The target is an RHS repeat family protein from Enterobacteriaceae. The site is a run of β-strands and connecting loops near the start of its chain, together with a second patch of strands and loops toward the far end. The binder is a miniprotein of 94 residues.

Target sequence: MSTESAGVIITDSLNRREVLYTEGEGGLKRVVKKEHADGSITRSEYDEAGRLKAQTDAAGRRTEYSLHMASGAVTAVTGPDGRTVRYGYNSQRQVTSVTYPDGLRSSRGV

Starting binder sequence: SNPNSLTLNFGGMTRTFRFMLSPDEEDEEEREQLFRLAADEIIGMARRLARAGQRDVLRQLADSVERTIREARVSESLKRHFREALNFVRSLLQ

Predicted complex (target, then binder):
């Protein structure tokens, strides 16, 4: 039984609307469903610490997030085709590199 | 200005976040959590813009978040989440 409710509504200047449906209490509220302006739905899964682990769109395509164990920062995003974009961070939690699936790397993020 | 909404301007568009708090009680912890979720959305927008190579729009997003932090009539505790998001956006631009 779902306890989700509309927590954040995002409206742009063209009156297109997105809704973030939230769940949880006691200091760990999280988005479990996002309704996009075209009516499509993204659903979200979380680890035991409440950090985003995966998102699944209306077509069942799942995107996975790898998280740094200590900080919770997103270190990789893996698309439905299994291809992964990876993020490197400095000690101040700033992105210093982005590595794309073909091995192409960008360090312009710092 | 409305303490239960925030507005960003970037990419030639306005985006307004409206926070839906319980009408039966106003919980500062709930408000802070909704602010955190909005900051997470900003981080997601930044990742998508960076992946798409839209650096000019990403810069506009950073500027808008900074302006929002400066002008918002909320506690510094609530602004912390947006400052963290701003730092992330700026890291993608460096």

In the starting design, the binder's second strand pairs with the target's backbone between Gly7 and Ser13. Its first helix lies across target Val8, Ile10, Lys29 and Val31, and its third helix reaches target Gln94 and Val95. All structures and binding outcomes here are computed predictions, with no experimental measurements behind them.

Each design adds substitutions to the template, meaning the best binder so far, and is compared with it. The starting sequence is the first template, and every substitution is in the binder.

Problem: Is the T16Q+E41L design predicted to bind worse than the template?

Solution: Yes, far worse, and the template is unchanged. On the pairing strand, binder Gln16 keeps the backbone hydrogen bond that threonine makes to target Thr11. In the first helix, binder Glu41 rests against target Ile10 and forms a salt bridge with target Lys34, whereas leucine only grazes Ile10 and has no charge to offer the lysine. The binder also shifts, and its Leu34 and Arg36 lose hold of target Lys29. The missing salt bridge is a plausible cause, though the two substitutions are not tested apart.

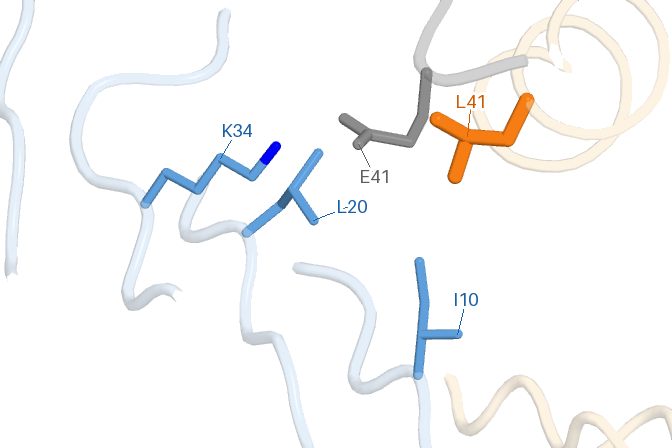
E41L near target Ile10, Leu20 and Lys34, with the old side chain in gray, the new one in orange and target residues in blue. These views use one predicted model apiece and draw its polar contacts as dashes; the discussion ignores those that don't recur across predictions.

Problem: Rate Q94M for predicted binding: helps, hurts, or neutral?

Solution: Neutral, so it is not kept. Binder Gln94, the last residue of the chain, only brushes target Arg108, and methionine finds no lasting partner. Elsewhere, a salt bridge appears between binder Glu30 and target Lys29, without evident benefit. The chain end probably contributes too little for its polarity to matter.

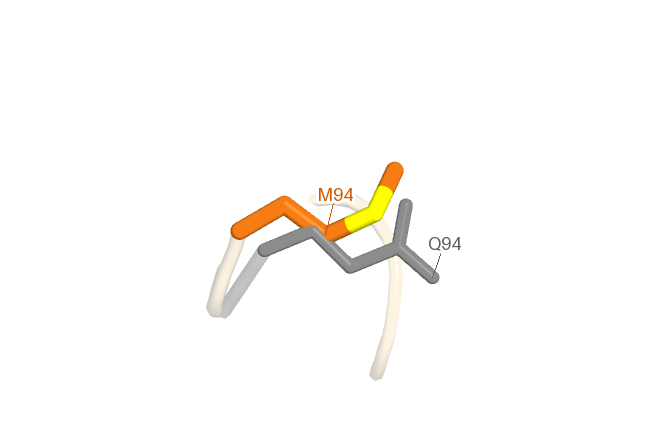
Q94M, with the old binder laid onto the new pose and no target residue close enough to be drawn.

Problem: Describe the change in predicted affinity resulting from R15S+E29R.

Solution: Predicted affinity holds steady, and the template stays. Binder position 15, on the pairing strand, skims target Thr11 and Asp12 as either arginine or serine. In the first helix, binder Glu29 hydrogen-bonds to the backbone of target Gly27, while arginine simply leans against that glycine. Binder Phe17 loses contact with target Val8, and the bridge from binder Glu30 to target Lys29 appears again. Removing one charge and reversing another makes little net difference, suggesting that neither is an anchor.

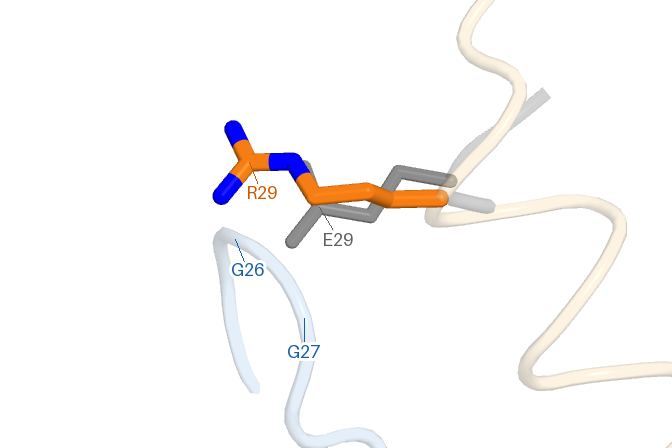
E29R beside target Gly26 and Gly27.

Problem: Is the T14S+R18E design expected to bind worse than the template?

Solution: No, they are comparable, and neither substitution is carried forward. Both lie on the pairing strand. Binder Ser14 preserves threonine's hydrogen bonding to target Ser13, and binder Glu18 preserves arginine's backbone bond to target Ile9. These bonds use the binder's main chain, which likely explains why even a charge reversal is tolerated.

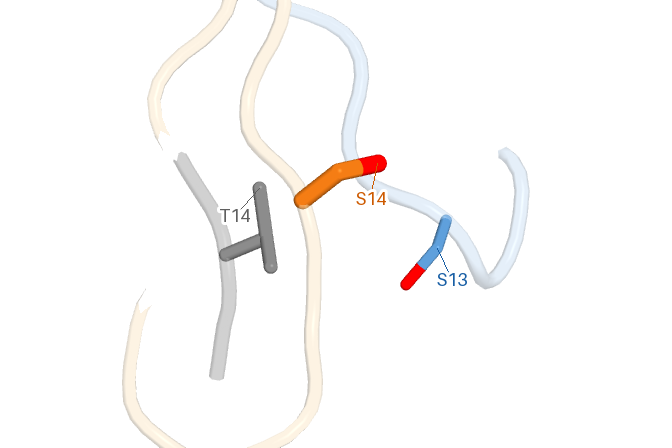
T14S next to target Ser13.

Problem: Rate Q33S+L37I for modelled binding: helps, hurts, or neutral?

Solution: It helps, and this design becomes the template. The two positions are a turn apart in the first helix, facing the target loop that leads into Val31. Binder Gln33 hydrogen-bonds to the backbone of target Gly27 and touches Lys29. The shorter serine bonds to the backbone of target Gly26 instead, while staying against Gly27. At binder position 37, isoleucine keeps leucine's contacts with target Lys29 and Val31 but trades Thr22 for Arg30.

A small polar residue and a compact, branched hydrophobic one may fit this glycine-rich loop more snugly, though the credit belongs to the pair. Binder Glu30 also bridges to target Lys29, but it does so in the neutral designs too, so that bridge is unlikely to explain the gain.

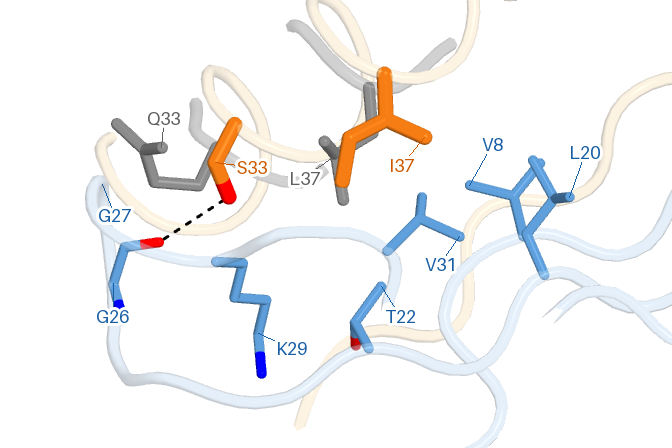
Q33S+L37I among target Thr22, Gly26, Gly27, Lys29 and Val31.

Problem: How does predicted affinity change with I37W+R47Y?

Solution: Predicted affinity falls steeply, so the template stands. Binder Ile37 nestles against target Lys29, Arg30 and Val31. Tryptophan keeps the latter two, hydrogen-bonds to the Lys29 backbone and reaches out to target Tyr46. Around it, binder Ser33 switches its bond from target Gly26 to Lys29, and binder Arg36 loses its own bond to Lys29. Farther along the helix, binder Arg47 lies against target Val74 and Tyr87, whereas tyrosine meets Val85. The large indole ring may be unseating the helix from the loop, although this design alone cannot apportion the loss.

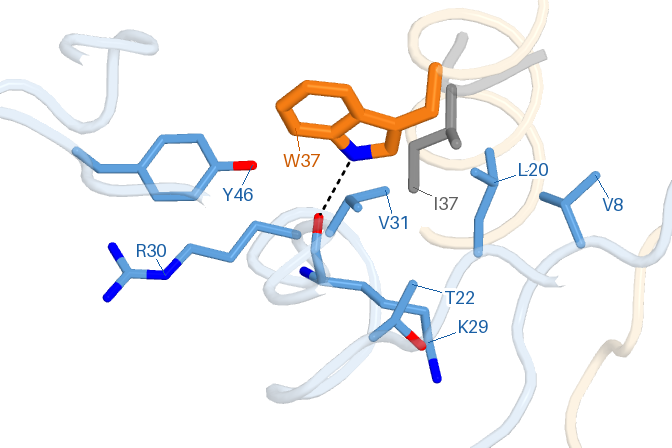
I37W with target Lys29, Arg30, Val31 and Tyr46.

Problem: Is the L92M+Q94R design predicted to be a worse binder than the template?

Solution: No, the two are about equal, and the template is retained. Binder Leu92, in the third helix, touches target Val95, and in this template binder Gln94 hydrogen-bonds to target Arg108. Neither methionine nor arginine holds a consistent contact in their place. Since both interactions disappear at no clear cost, the binder's tail appears peripheral.

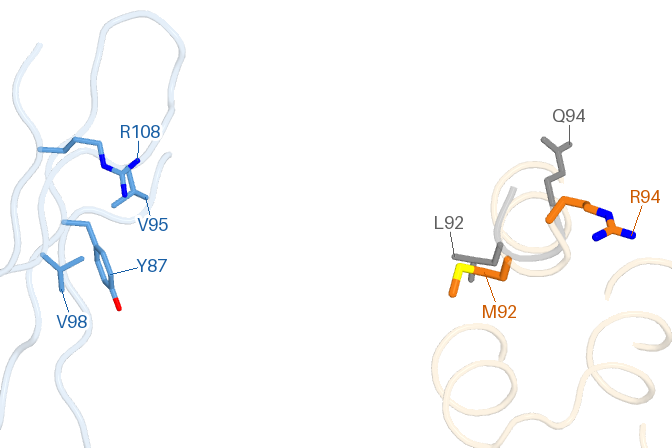
L92M+Q94R near target Val95 and Arg108.

Problem: Rate R18M+R47Y for predicted binding: helps, hurts, or neutral?

Solution: Neutral, and neither is adopted. Binder Met18 keeps the backbone bond to target Ile9, though not arginine's additional contact with that residue. Binder Tyr47 retains target Val74 and Tyr87 and adds Val77. An aromatic ring and the long aliphatic stem of arginine can both cover such a nonpolar patch. Because R47Y is tolerated here, tryptophan becomes the likelier cause of the loss in I37W+R47Y.

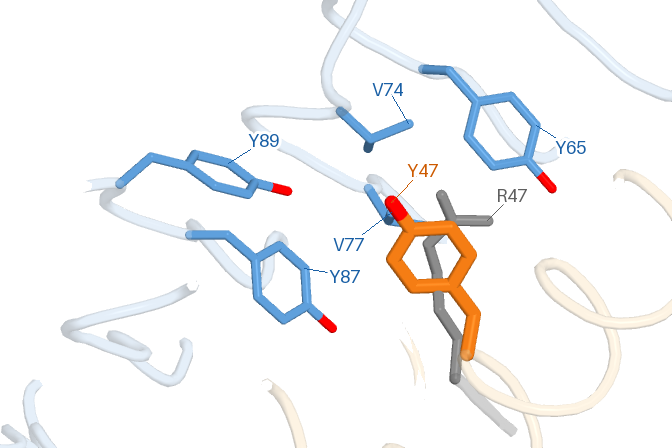
R47Y by target Val74, Val77 and Tyr87.

Problem: Describe the effect of R15E on predicted affinity.

Solution: Predicted affinity stays level, leaving the template as it is. Binder Arg15 touches target Ile10, while glutamate lies against target Asp12 and brings two negative charges together. Any repulsion seems to cost little, perhaps because water screens charges at the edge of the interface.

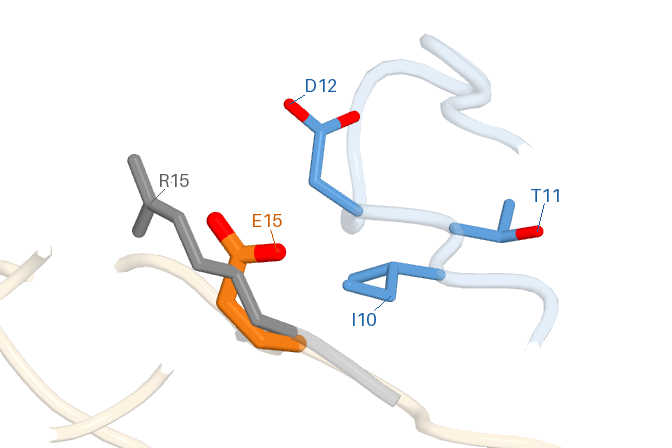
R15E alongside target Ile10, Thr11 and Asp12.

Problem: Is the M20R design expected to bind worse than the template?

Solution: No, it is predicted to bind better, and it becomes the new template. Binder position 20 lies toward the end of the pairing strand. Methionine and arginine both rest against target Ala6, Gly7 and Ile9, and both make a backbone hydrogen bond to Gly7. The contacts therefore do not explain the gain. One possibility is that arginine's stem covers the same surface while its charged tip is better suited to the surrounding water.

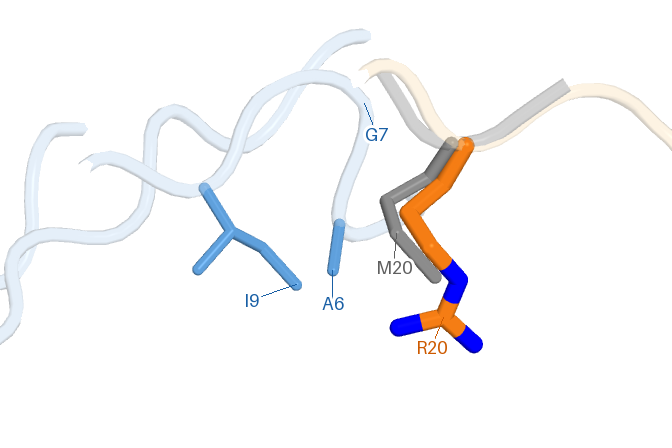
M20R against target Ala6, Gly7 and Ile9.

Problem: Rate M13Y+L34E for modelled binding: helps, hurts, or neutral?

Solution: It hurts, and both substitutions are dropped. Binder Met13, on the pairing strand, sits against target Asp12 and Leu14, while tyrosine makes only glancing contact with target Ser13, Leu14 and Arg16. In the first helix, binder Leu34 covers target Gly7, Val8 and Lys29. Glutamate keeps Val8 and forms a salt bridge with Lys29 but gives up Gly7, and neighbouring binder Ser33 comes away from target Gly27. The new salt bridge apparently cannot make up for the poorer nonpolar fit, though either substitution could be responsible.

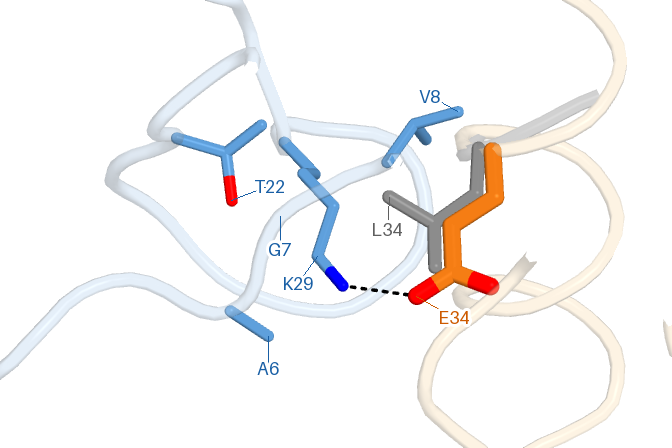
L34E near target Gly7, Val8 and Lys29.

Problem: What happens to predicted affinity with T14S alone?

Solution: Predicted affinity is essentially unchanged, and the template keeps its threonine. Binder Ser14 makes the same hydrogen bonds to target Ser13. Added contacts from binder Arg15 to target Asp12 and from binder Glu30 to target Gly26 bring no clear advantage. Threonine's methyl group seems dispensable here.

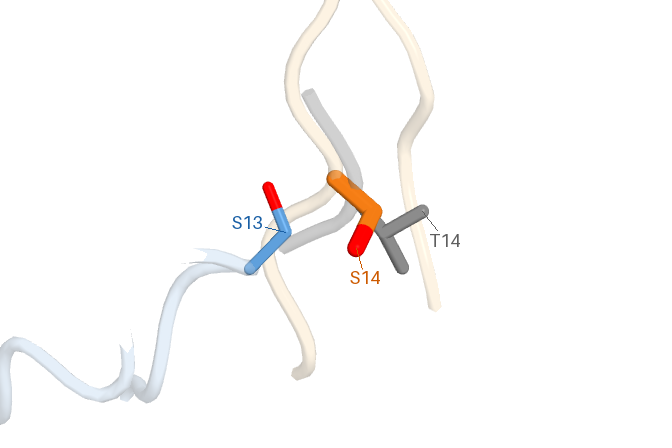
T14S beside target Ser13.

Problem: Is the T14S+E41Y design predicted to bind worse than the template?

Solution: Yes, worse, so it is set aside. Binder Ser14 again maintains the bonds to target Ser13, and since T14S is neutral by itself, the loss points to E41Y. Like glutamate, binder Tyr41 touches target Ile10, and it adds a hydrogen bond to target Glu18, but the salt bridge to target Lys34 is gone. Binder Phe17, Ile37 and Arg51 also lose their contacts with target Val8, Arg30 and Tyr100, respectively. Designs with leucine or tyrosine at position 41 both lack the bridge and both fare worse, suggesting that the negative charge matters.

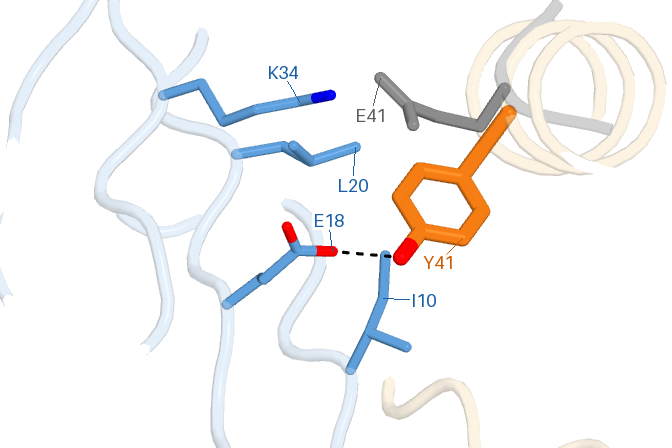
E41Y with target Ile10, Glu18 and Lys34.

Problem: Rate E84A for predicted binding: helps, hurts, or neutral?

Solution: It hurts, and the glutamate stays. Binder position 84, in the third helix, has no persistent contact with the target as either residue. The only change at the interface is that binder Arg51 leaves target Tyr100. The contacts offer no direct explanation, and the effect may run through the binder's own structure or overall charge.

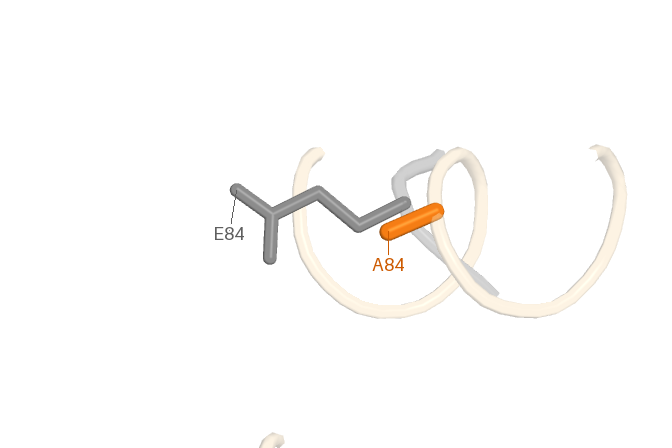
E84A, with no target residue near enough to be shown.

Problem: Describe the change in predicted affinity resulting from R18L+S33F.

Solution: Predicted affinity drops sharply, and the template is unchanged. Binder Leu18 preserves both arginine's backbone bond to target Ile9 and its contact with that residue. Binder Phe33 gives up serine's bond to target Gly26 and its contact with Gly27, settling against target Thr22, Lys29 and Arg30. Binder Arg36 loses its bond to target Lys29, and binder Ile37 moves off Lys29 and Arg30 while picking up target Val8. Given the earlier tolerance at position 18, the likelier cause is the phenyl ring crowding the helix where it meets the loop.

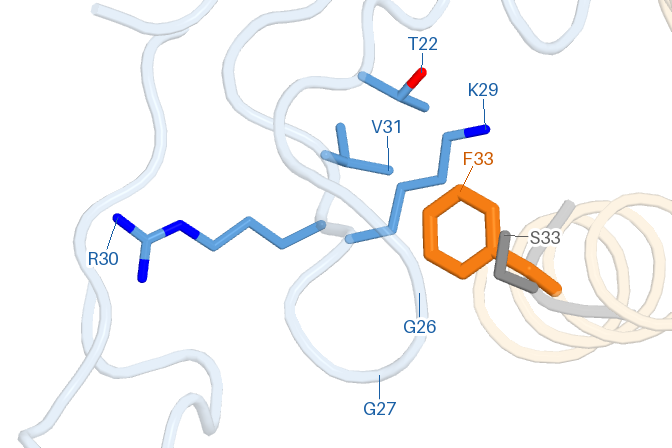
S33F among target Thr22, Gly26, Gly27, Lys29 and Arg30.

Problem: Is the L34F+I37L design expected to bind worse than the template?

Solution: No, they are comparable, so the template stays. Binder Phe34 covers target Gly7, Val8 and Lys29 just as leucine does, consistent with a position that wants a nonpolar side chain. Returning binder position 37 to leucine keeps target Val31 but loses Lys29 and Arg30, while binder Ser33 gains hydrogen bonds to the backbone of target Leu28 and Lys29. These changes may offset one another, or the earlier gain may owe more to serine than to isoleucine.

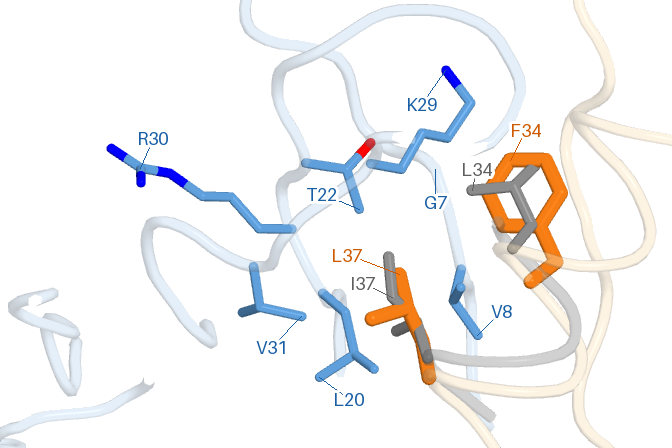
L34F+I37L near target Gly7, Val8, Lys29, Arg30 and Val31.

Problem: Rate D56R for modelled binding: helps, hurts, or neutral?

Solution: Neutral, and it is not kept. Binder position 56 is in the second helix, where neither aspartate nor arginine engages the target. The charge reversal is probably too far from the interface to be felt.

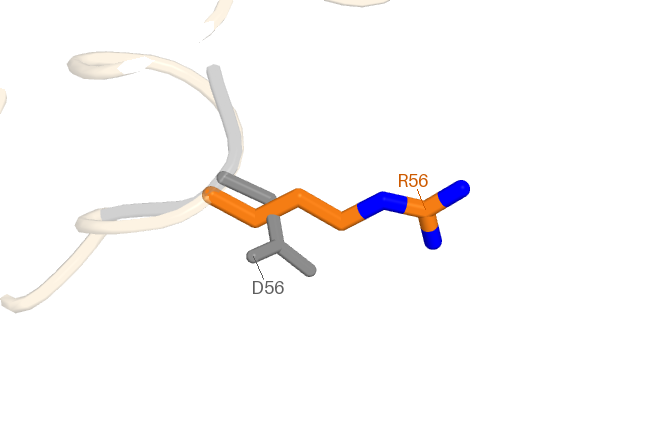
D56R, with no target residue close enough to appear.

The best design overall carries M20R+Q33S+L37I and is predicted to bind far better than the starting design, with a confidently modelled interface.

Final binder sequence: SNPNSLTLNFGGMTRTFRFRLSPDEEDEEERESLFRIAADEIIGMARRLARAGQRDVLRQLADSVERTIREARVSESLKRHFREALNFVRSLLQ

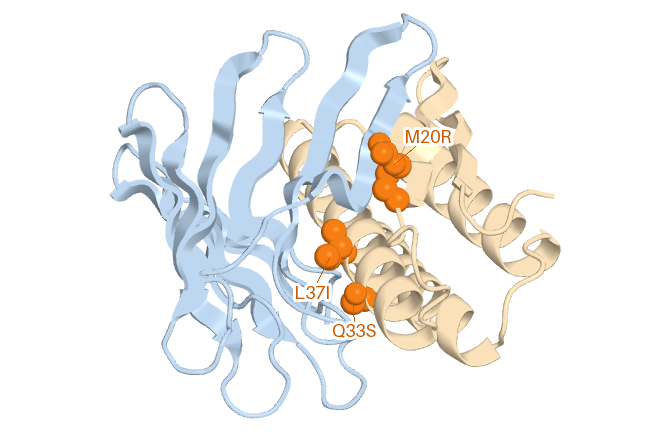
The final complex, with the target in pale blue, the binder in pale orange and the side chains that differ from the start as orange spheres.

For this target, the predictions favor a binder strand that pairs through its backbone with target Gly7, Ile9, Thr11 and Ser13, with binder Phe17 and Phe19 covering target Val8. Binder positions 14, 15 and 18 accept the alternatives tried, while position 20 does better with arginine than methionine.

The first helix appears to be the more demanding part. The predictions favor a small hydrogen-bonding serine at binder position 33 beside target Gly26 and Gly27, leucine or phenylalanine at 34 over target Val8, isoleucine or leucine at 37 against target Val31, and glutamate at 41 to pair with target Lys34. Arginine or tyrosine at 47 can cover target Val74 and Tyr87, and the binder's tail has room for variation.

The predictions weigh against bulky aromatic rings at binder positions 33 and 37, loss of the negative charge at 41, and tyrosine at 13 together with glutamate at 34. They also favor keeping binder Glu84, even though it has no regular partner on the target.